# Mutating a nanobody against a NifU family protein

The target is a NifU family protein from an Actinomycetes bacterium.

Target sequence: MSEQATLIEGNLTDLSTALAADGYRLSVADVSAHGLRLDIEALSDACPDCLVPPPVMETIVRAAIPDADRFTTIDITYPEAATTHG

Starting nanobody binder, numbered sequentially rather than by an antibody scheme: QVQLQESGGGLVMTGGSLRLSCAVSGRNANDFTLAWFRQAPGKEREFVSGMRWSDDRTYSADSVKDRFTISRDKTKNTVYLQMNSLKPEDTAVYYCAAHPSEFKMIIPPDIFYDYWGQGTQVTVSS

This is the structural model for those sequences.
Amino acid sequence: MSEQATLIEGNLTDLSTALAADGYRLSVADVSAHGLRLDIEALSDACPDCLVPPPVMETIVRAAIPDADRFTTIDITYPEAATTHG
Amino acid sequence: QVQLQESGGGLVMTGGSLRLSCAVSGRNANDFTLAWFRQAPGKEREFVSGMRWSDDRTYSADSVKDRFTISRDKTKNTVYLQMNSLKPEDTAVYYCAAHPSEFKMIIPPDIFYDYWGQGTQVTVSS
């Protein structure tokens, strides 16, 4: 795991805890100079309508990372068919 | 008009307890996820504890999870923060905040909360 990925995981601790409370696991899939890829995995008891829409989730992620403007792309992979609201 | 009104702050000795209240008016609190935030002098406002009113799901920040408990009284349309074993580092202005239940997730960043109370000062002395 790169040093950058570790720092990003640290920034996302509160979001990860909030997602885990609803049965989701957040992980950093890749960090590059201007790109960030995150995965959200549904666990066995995941709350199917508790996820916010991807644009809202991106805003939450950007709010958690101090220099998030350096990432021109933040790609967040949602688990299958999970609806954000419904 | 949705309004949030905090009360219960004050001065307390290290190791003491306080209970903050947040009365919700204008709409039924069932429409919201409610959270407590705090801001110490010179620091950014931080999430403390949140509750989804509809199913009573709660989540608290690691720094307070063993000492602070969020709860509600449906008949009073009110959310509480019970703070035990208080430490000087808990000194801050405490804010009650709400976002619509449309997003069921308890969202930590404060920029997502539409409604805010005025804040109540908690001061913990040695």

All structures and outcomes here come from computation, not from measurement.

## Candidate 1: positions 59 and 105

With Y to V at position 59 in CDR2 and M to R at position 105 in CDR3, predicted binding to the target drops. The mutations remove an aromatic ring and put a charge on a hydrophobic site. Neither the starting binder nor this candidate docks reliably, so contacts cannot explain the loss. The start remains the parent sequence.

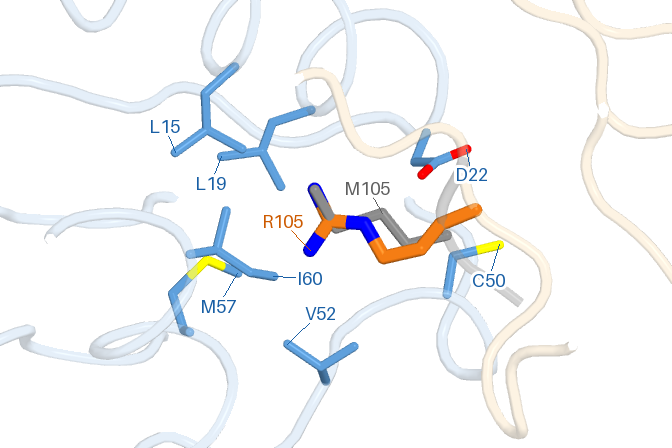
M to R at binder position 105 near target L19, D22 and V52, with the old side chain gray, the new one orange and target residues blue. Here and below, any dashes link polar atoms that lie close in one sampled model; only those that persist from model to model count as bonds in the text.

## Candidate 2: positions 102 and 104

The predicted outcome of E to L at position 102 and K to H at position 104 is a loss of binding. CDR3 gives up both an acid and a fully charged base. The binder's placement is still too uncertain to interpret, and both mutations are discarded.

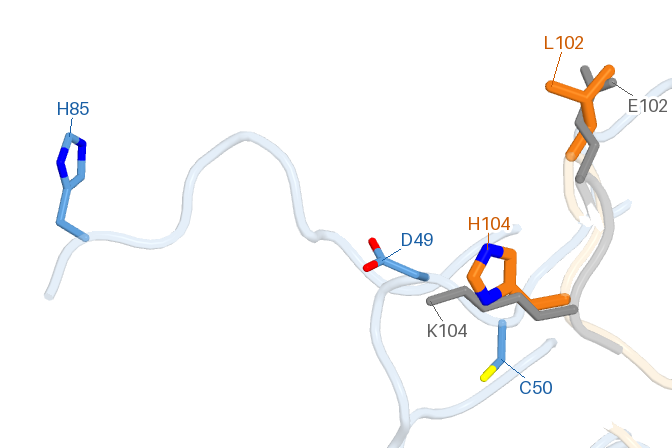
E to L at binder position 102 and K to H at position 104, with target D49, C50 and H85.

## Candidate 3: positions 52 and 102

Consider R to Y at position 52 and E to D at position 102. Relative to the parent sequence, computed affinity is lowered. CDR2 trades a positive charge for a ring, while an acid in CDR3 is shortened. With no dependable model of the complex, the cause is unclear. The parent sequence stands.

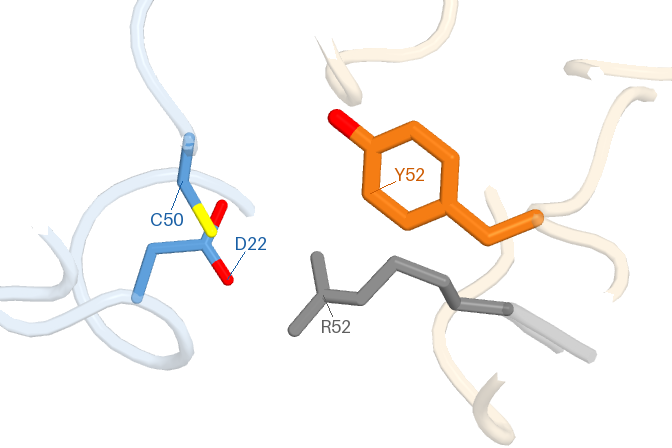
R to Y at binder position 52, with target D22 and C50.

## Candidate 4: positions 104 and 107

K to R at position 104 with I to E at position 107 is worth a look, because the pair is predicted to impair binding. The first mutation conserves charge, whereas the second makes a hydrophobic CDR3 residue acidic. Docking remains unresolved, so neither can be singled out, and neither is kept.

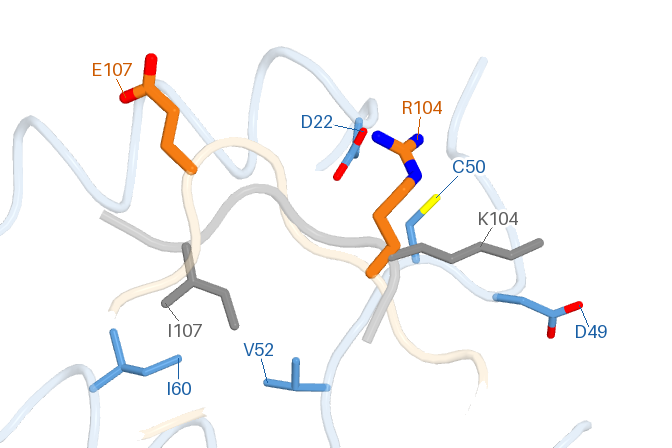
K to R at binder position 104 and I to E at position 107, with target D49, C50, V52 and I60.

## Candidate 5: positions 99 and 103

For H to G at position 99 and F to H at position 103, affinity is estimated to be lower than that of the parent sequence. Glycine can loosen CDR3, and histidine is more polar than phenylalanine, but there are no trustworthy contacts to test either idea against. The start is retained.

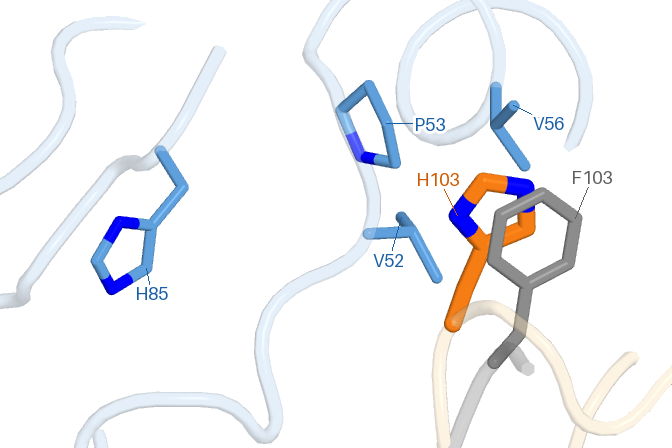
F to H at binder position 103, with target V52, P53 and V56.

## Candidate 6: positions 57 and 109

Given R to K at position 57 and P to T at position 109, predicted binding rises sharply. The binder now settles into a well-defined position. Its K57, in CDR2, hydrogen-bonds to the backbone of target A21, and its T109, in CDR3, grazes target I60 and A63, so each loop meets a helical stretch.

Losing proline may free CDR3 to fit the surface, though the mutations arrive together and the credit cannot be divided. This candidate becomes the parent sequence.

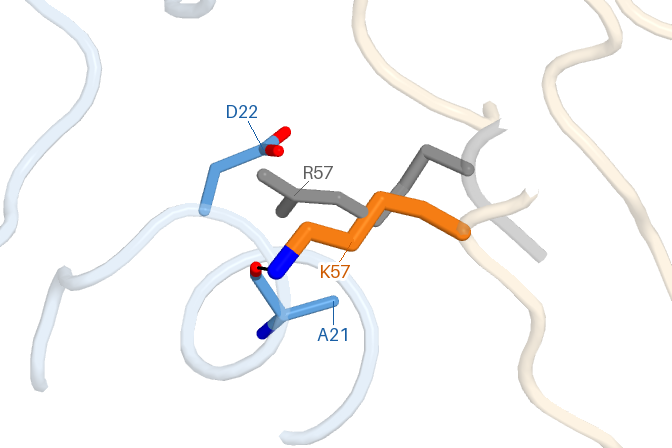
R to K at binder position 57, with target A21 and D22.

## Candidate 7: positions 104 and 108

The computed outcome of K to R at position 104 and P to Y at position 108 is a large loss. In the parent sequence, binder K104 forms a salt bridge with target D49 and rests against C50. Arginine touches both but makes no bridge here.

Binder P108 lies against target D14, while tyrosine spreads onto L15 and I60 as well, and the binder's framework residue D62 loses target T13. The bulky ring may be nudging the binder out of place. Both mutations are dropped.

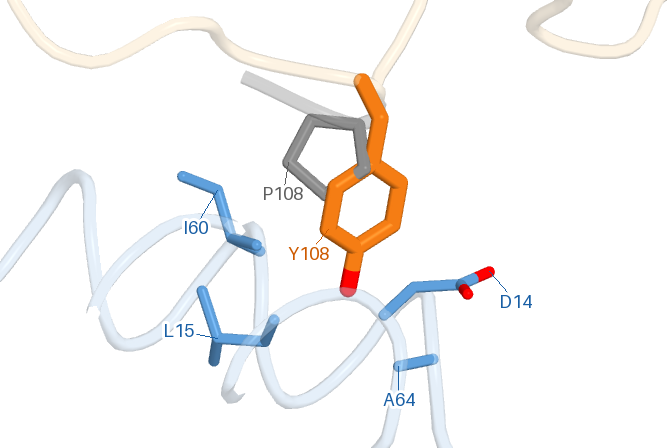
P to Y at binder position 108, with target D14, L15 and I60.

## Candidate 8: positions 105 and 106

Consider M to L at position 105 and I to D at position 106. Predicted affinity is greatly lowered, and the binder no longer docks reliably. In the parent sequence, M105 nestles against target L19 and V52, and I106 brushes A18. Branched leucine may fit less well than flexible methionine, or aspartate may be costly beside a nonpolar surface. The parent sequence is unchanged.

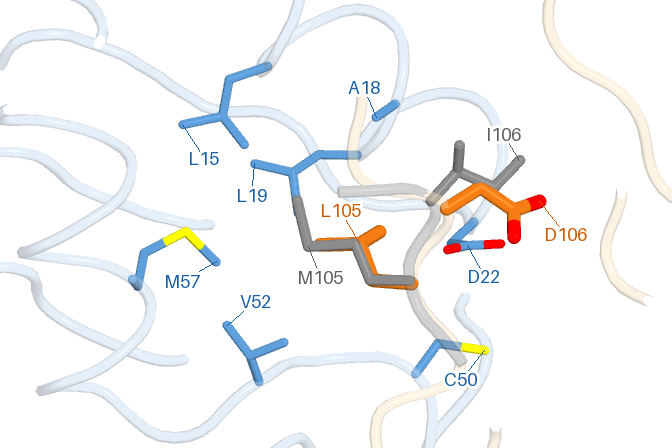
M to L at binder position 105 and I to D at position 106, with target A18, L19 and V52.

## Candidate 9: positions 59 and 106

Y to H at position 59 with I to N at position 106 deserves a look, because it severely impairs modelled binding. Histidine sits against target T17 and A18 as tyrosine does, and asparagine skims A18 as isoleucine does. Binder P108 even gains target L15.

The contacts therefore do not explain the loss, although more polar side chains may cover this helix less favorably. The candidate is set aside.

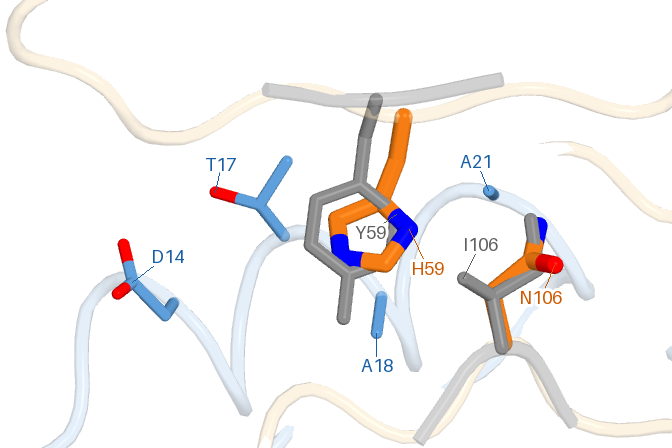
Y to H at binder position 59 and I to N at position 106, with target T17 and A18.

## Candidate 10: positions 59 and 112

With Y to R at position 59 and F to L at position 112, affinity is estimated to be far below that of the parent sequence. Arginine keeps target T17 and A18 and extends to A21. Binder F112 spans target V56, T59 and I60, but the smaller leucine misses V56.

Elsewhere, binder R52 loses its salt bridge to target D22, and binder F103 leaves target P53. Closer contact by the binder's P108 and T109 apparently does not compensate. Neither mutation is carried forward.

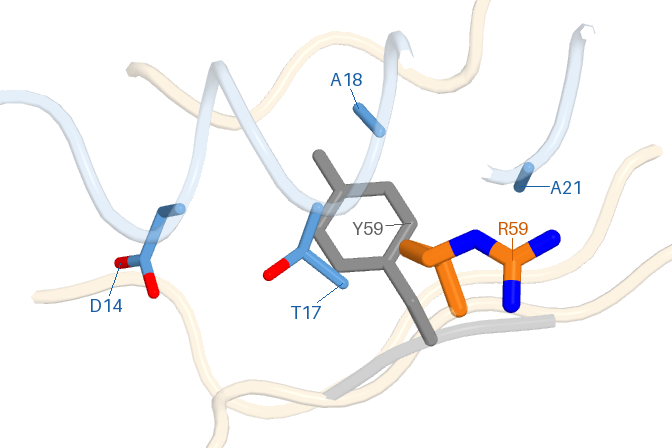
Y to R at binder position 59, with target T17, A18 and A21.

## Candidate 11: positions 58 and 104

Given T to S at position 58 and K to R at position 104, predicted binding rises. Neither threonine nor serine at this CDR2 site has a lasting target contact. Arginine preserves lysine's salt bridge to target D49 and its contact with C50, while binder M105 lets go of target L19.

Arginine's broad charged group suits a carboxylate, but the contacts show no clear source for the gain. The same mutation appears in candidates 4 and 7, which suggests that its companions matter. Both mutations join the parent sequence.

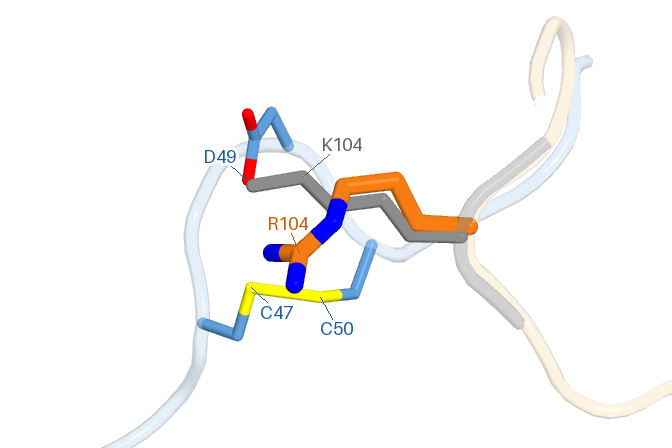
K to R at binder position 104, with target C47, D49 and C50.

## Candidate 12: positions 52, 103 and 112

The predicted outcome of R to E at position 52, F to L at position 103 and F to L at position 112 is a large loss. Glutamate has the same charge as target D22 and loses arginine's salt bridge. Binder K57 pairs with D22 instead, giving up its hydrogen bond to target A21.

Binder F103 covers target V52, P53 and V56, whereas leucine only grazes V52. Leucine at position 112 keeps just I60. Charge reversal and reduced hydrophobic coverage could both contribute, and the parent sequence stays.

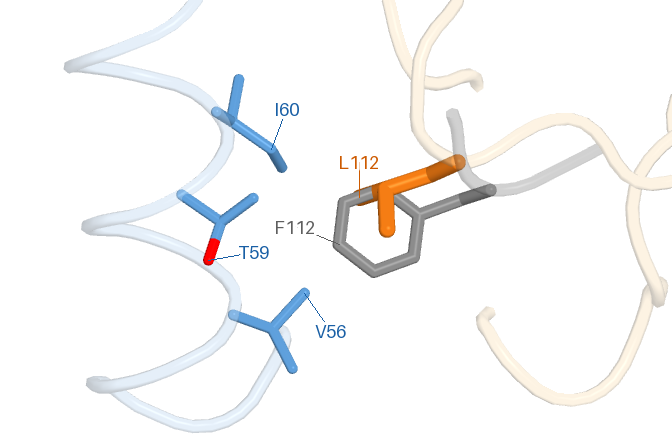
F to L at binder position 112, with target V56, T59 and I60.

## Candidate 13: positions 57, 103 and 112

Consider K to R at position 57, F to G at position 103 and F to L at position 112. Computed affinity is greatly lowered. Arginine keeps the hydrogen bond to the backbone of target A21, though not lysine's snug fit against that residue. Glycine merely brushes target D49, C50 and L51, and leucine again misses V56.

Binder M105 gains target L19 and M57, and binder P108 gains I60, but these seem a poor exchange for the lost rings. All three mutations are discarded.

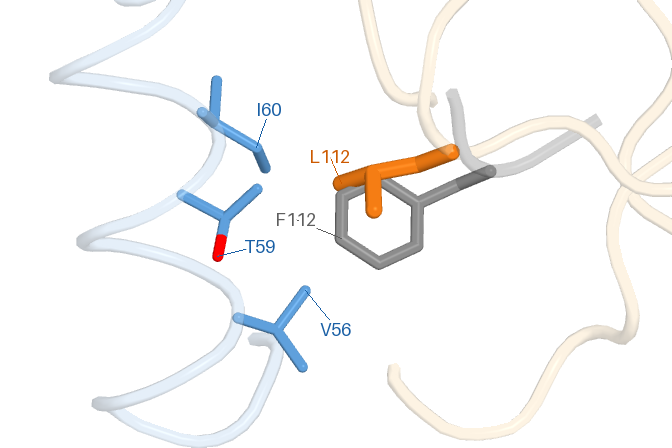
F to L at binder position 112, with target V56, T59 and I60.

## Candidate 14: positions 106 and 108

I to L at position 106 with P to M at position 108 merits a look, because it is predicted to impair binding badly. Leucine makes the same glancing contact with target A18 as isoleucine. Methionine touches target L15 instead of proline's partner D14, and binder M105 regains target L19.

The contacts offer little explanation. As in candidate 7, proline's compact shape or its restraint on the CDR3 backbone may be missed. The parent sequence is retained.

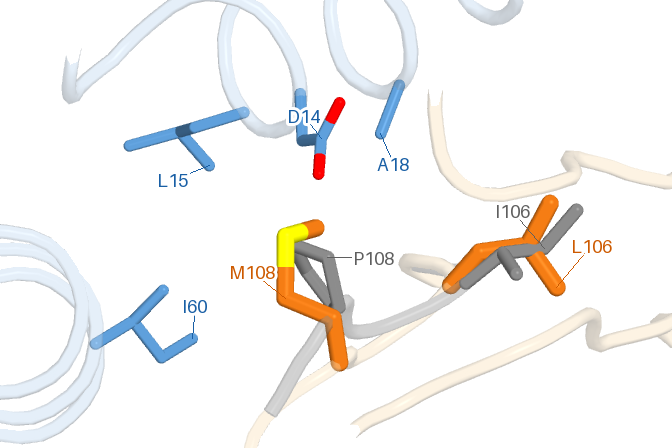
I to L at binder position 106 and P to M at position 108, with target D14, L15 and A18.

## Candidate 15: positions 52, 104 and 111

For R to H at position 52, R to S at position 104 and I to Y at position 111, estimated affinity is far lower than that of the parent sequence. Histidine loses the salt bridge to target D22, and serine loses the one to D49, only skimming C50. Binder K57 again switches from the backbone of target A21 to D22.

Tyrosine fits more closely against target T59 than isoleucine does, but the lost charge pairs probably outweigh this. Nothing is carried forward.

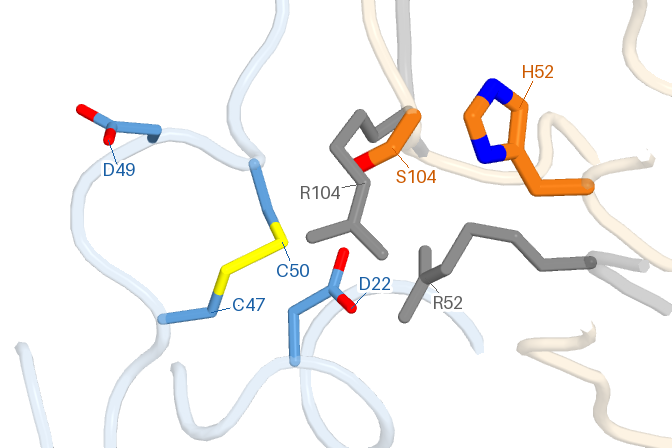
R to H at binder position 52 and R to S at position 104, with target D22, D49 and C50.

## Candidate 16: positions 52, 106 and 112

Given R to S at position 52, I to K at position 106 and F to I at position 112, predicted binding drops steeply. The complex can no longer be modelled with confidence. The mutations remove the arginine paired with target D22, put a charge beside A18 and replace the ring spanning V56, T59 and I60. Any of these could be responsible, and the parent sequence stands.

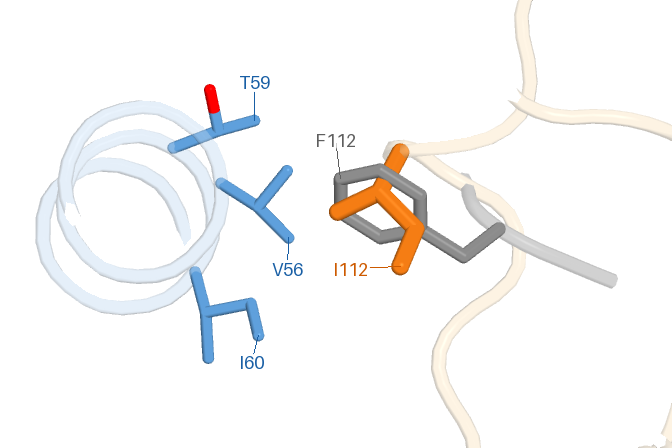
F to I at binder position 112, with target V56, T59 and I60.

## Candidate 17: positions 28, 33 and 103

The predicted outcome of N to D at position 28, T to V at position 33 and F to Y at position 103 is an improvement in binding. The two CDR1 sites have no persistent target contact before or after. Tyrosine covers target V52, P53 and V56 just as phenylalanine does.

Binder P108 gains target L15, and binder T109 gains A63, hinting at a subtly reseated CDR3. No mutation is tested alone, so none earns sole credit. All three enter the parent sequence.

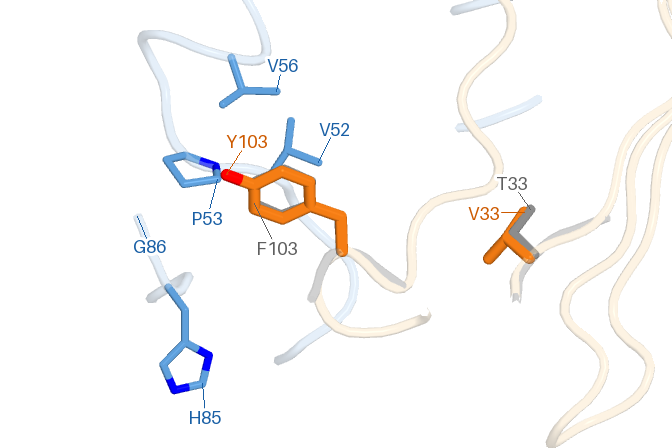
T to V at binder position 33 and F to Y at position 103, with target V52, P53 and V56.

## Candidate 18: positions 109 and 112

Consider T to V at position 109 and F to E at position 112. Relative to the parent sequence, modelled affinity is lowered. Valine keeps threonine's contacts with target I60 and A63 and adds A64, and the backbones of binder M105 and target C50 form a hydrogen bond.

Glutamate, however, keeps only target I60, losing V56 and T59. A charge on this largely nonpolar patch is the likelier cost, though valine is not tested separately. Neither mutation is kept.

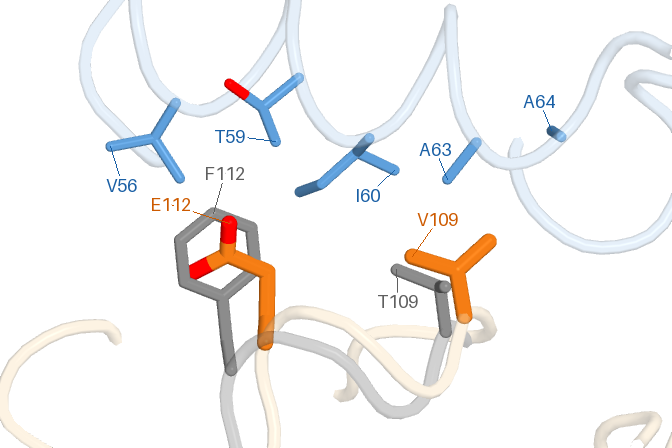
T to V at binder position 109 and F to E at position 112, with target V56, T59, I60, A63 and A64.

## What this target wants from a binder

The best design is candidate 17, which combines the mutations of candidates 6, 11 and 17. It docks confidently and is predicted to bind far better than the start.

Final binder sequence: QVQLQESGGGLVMTGGSLRLSCAVSGRDANDFVLAWFRQAPGKEREFVSGMRWSDDKSYSADSVKDRFTISRDKTKNTVYLQMNSLKPEDTAVYYCAAHPSEYRMIIPTDIFYDYWGQGTQVTVSS

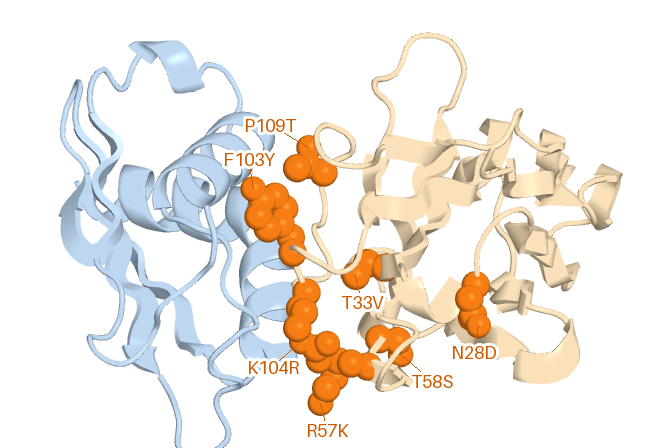
The whole final complex, with the target pale blue, the binder pale orange and side chains that differ from the start as orange spheres.

The predictions favor positive side chains facing the target's acids: binder R52 at D22, and binder R104 at D49. Binder K57 adds a hydrogen bond to the backbone of target A21.

They also favor aromatic rings on the nonpolar surfaces. Binder Y103 covers target V52, P53 and V56, binder F112 covers V56, T59 and I60, and binder Y59 lies on T17 and A18.

Uncharged CDR3 residues fill in around these, with binder M105 on target V52, I107 on I60, compact P108 on D14 and L15, and small T109 on I60 and A63. From the framework, binder D62 touches target T13 and makes a backbone hydrogen bond with D14.

The predictions disfavor removing the positive charges, replacing the large rings with smaller or charged side chains, enlarging P108 and changing I106, despite its light contact. Because mutations always come in groups, these are patterns rather than isolated effects. Extra contacts alone are a poor guide, since several candidates gain them while their predicted binding falls.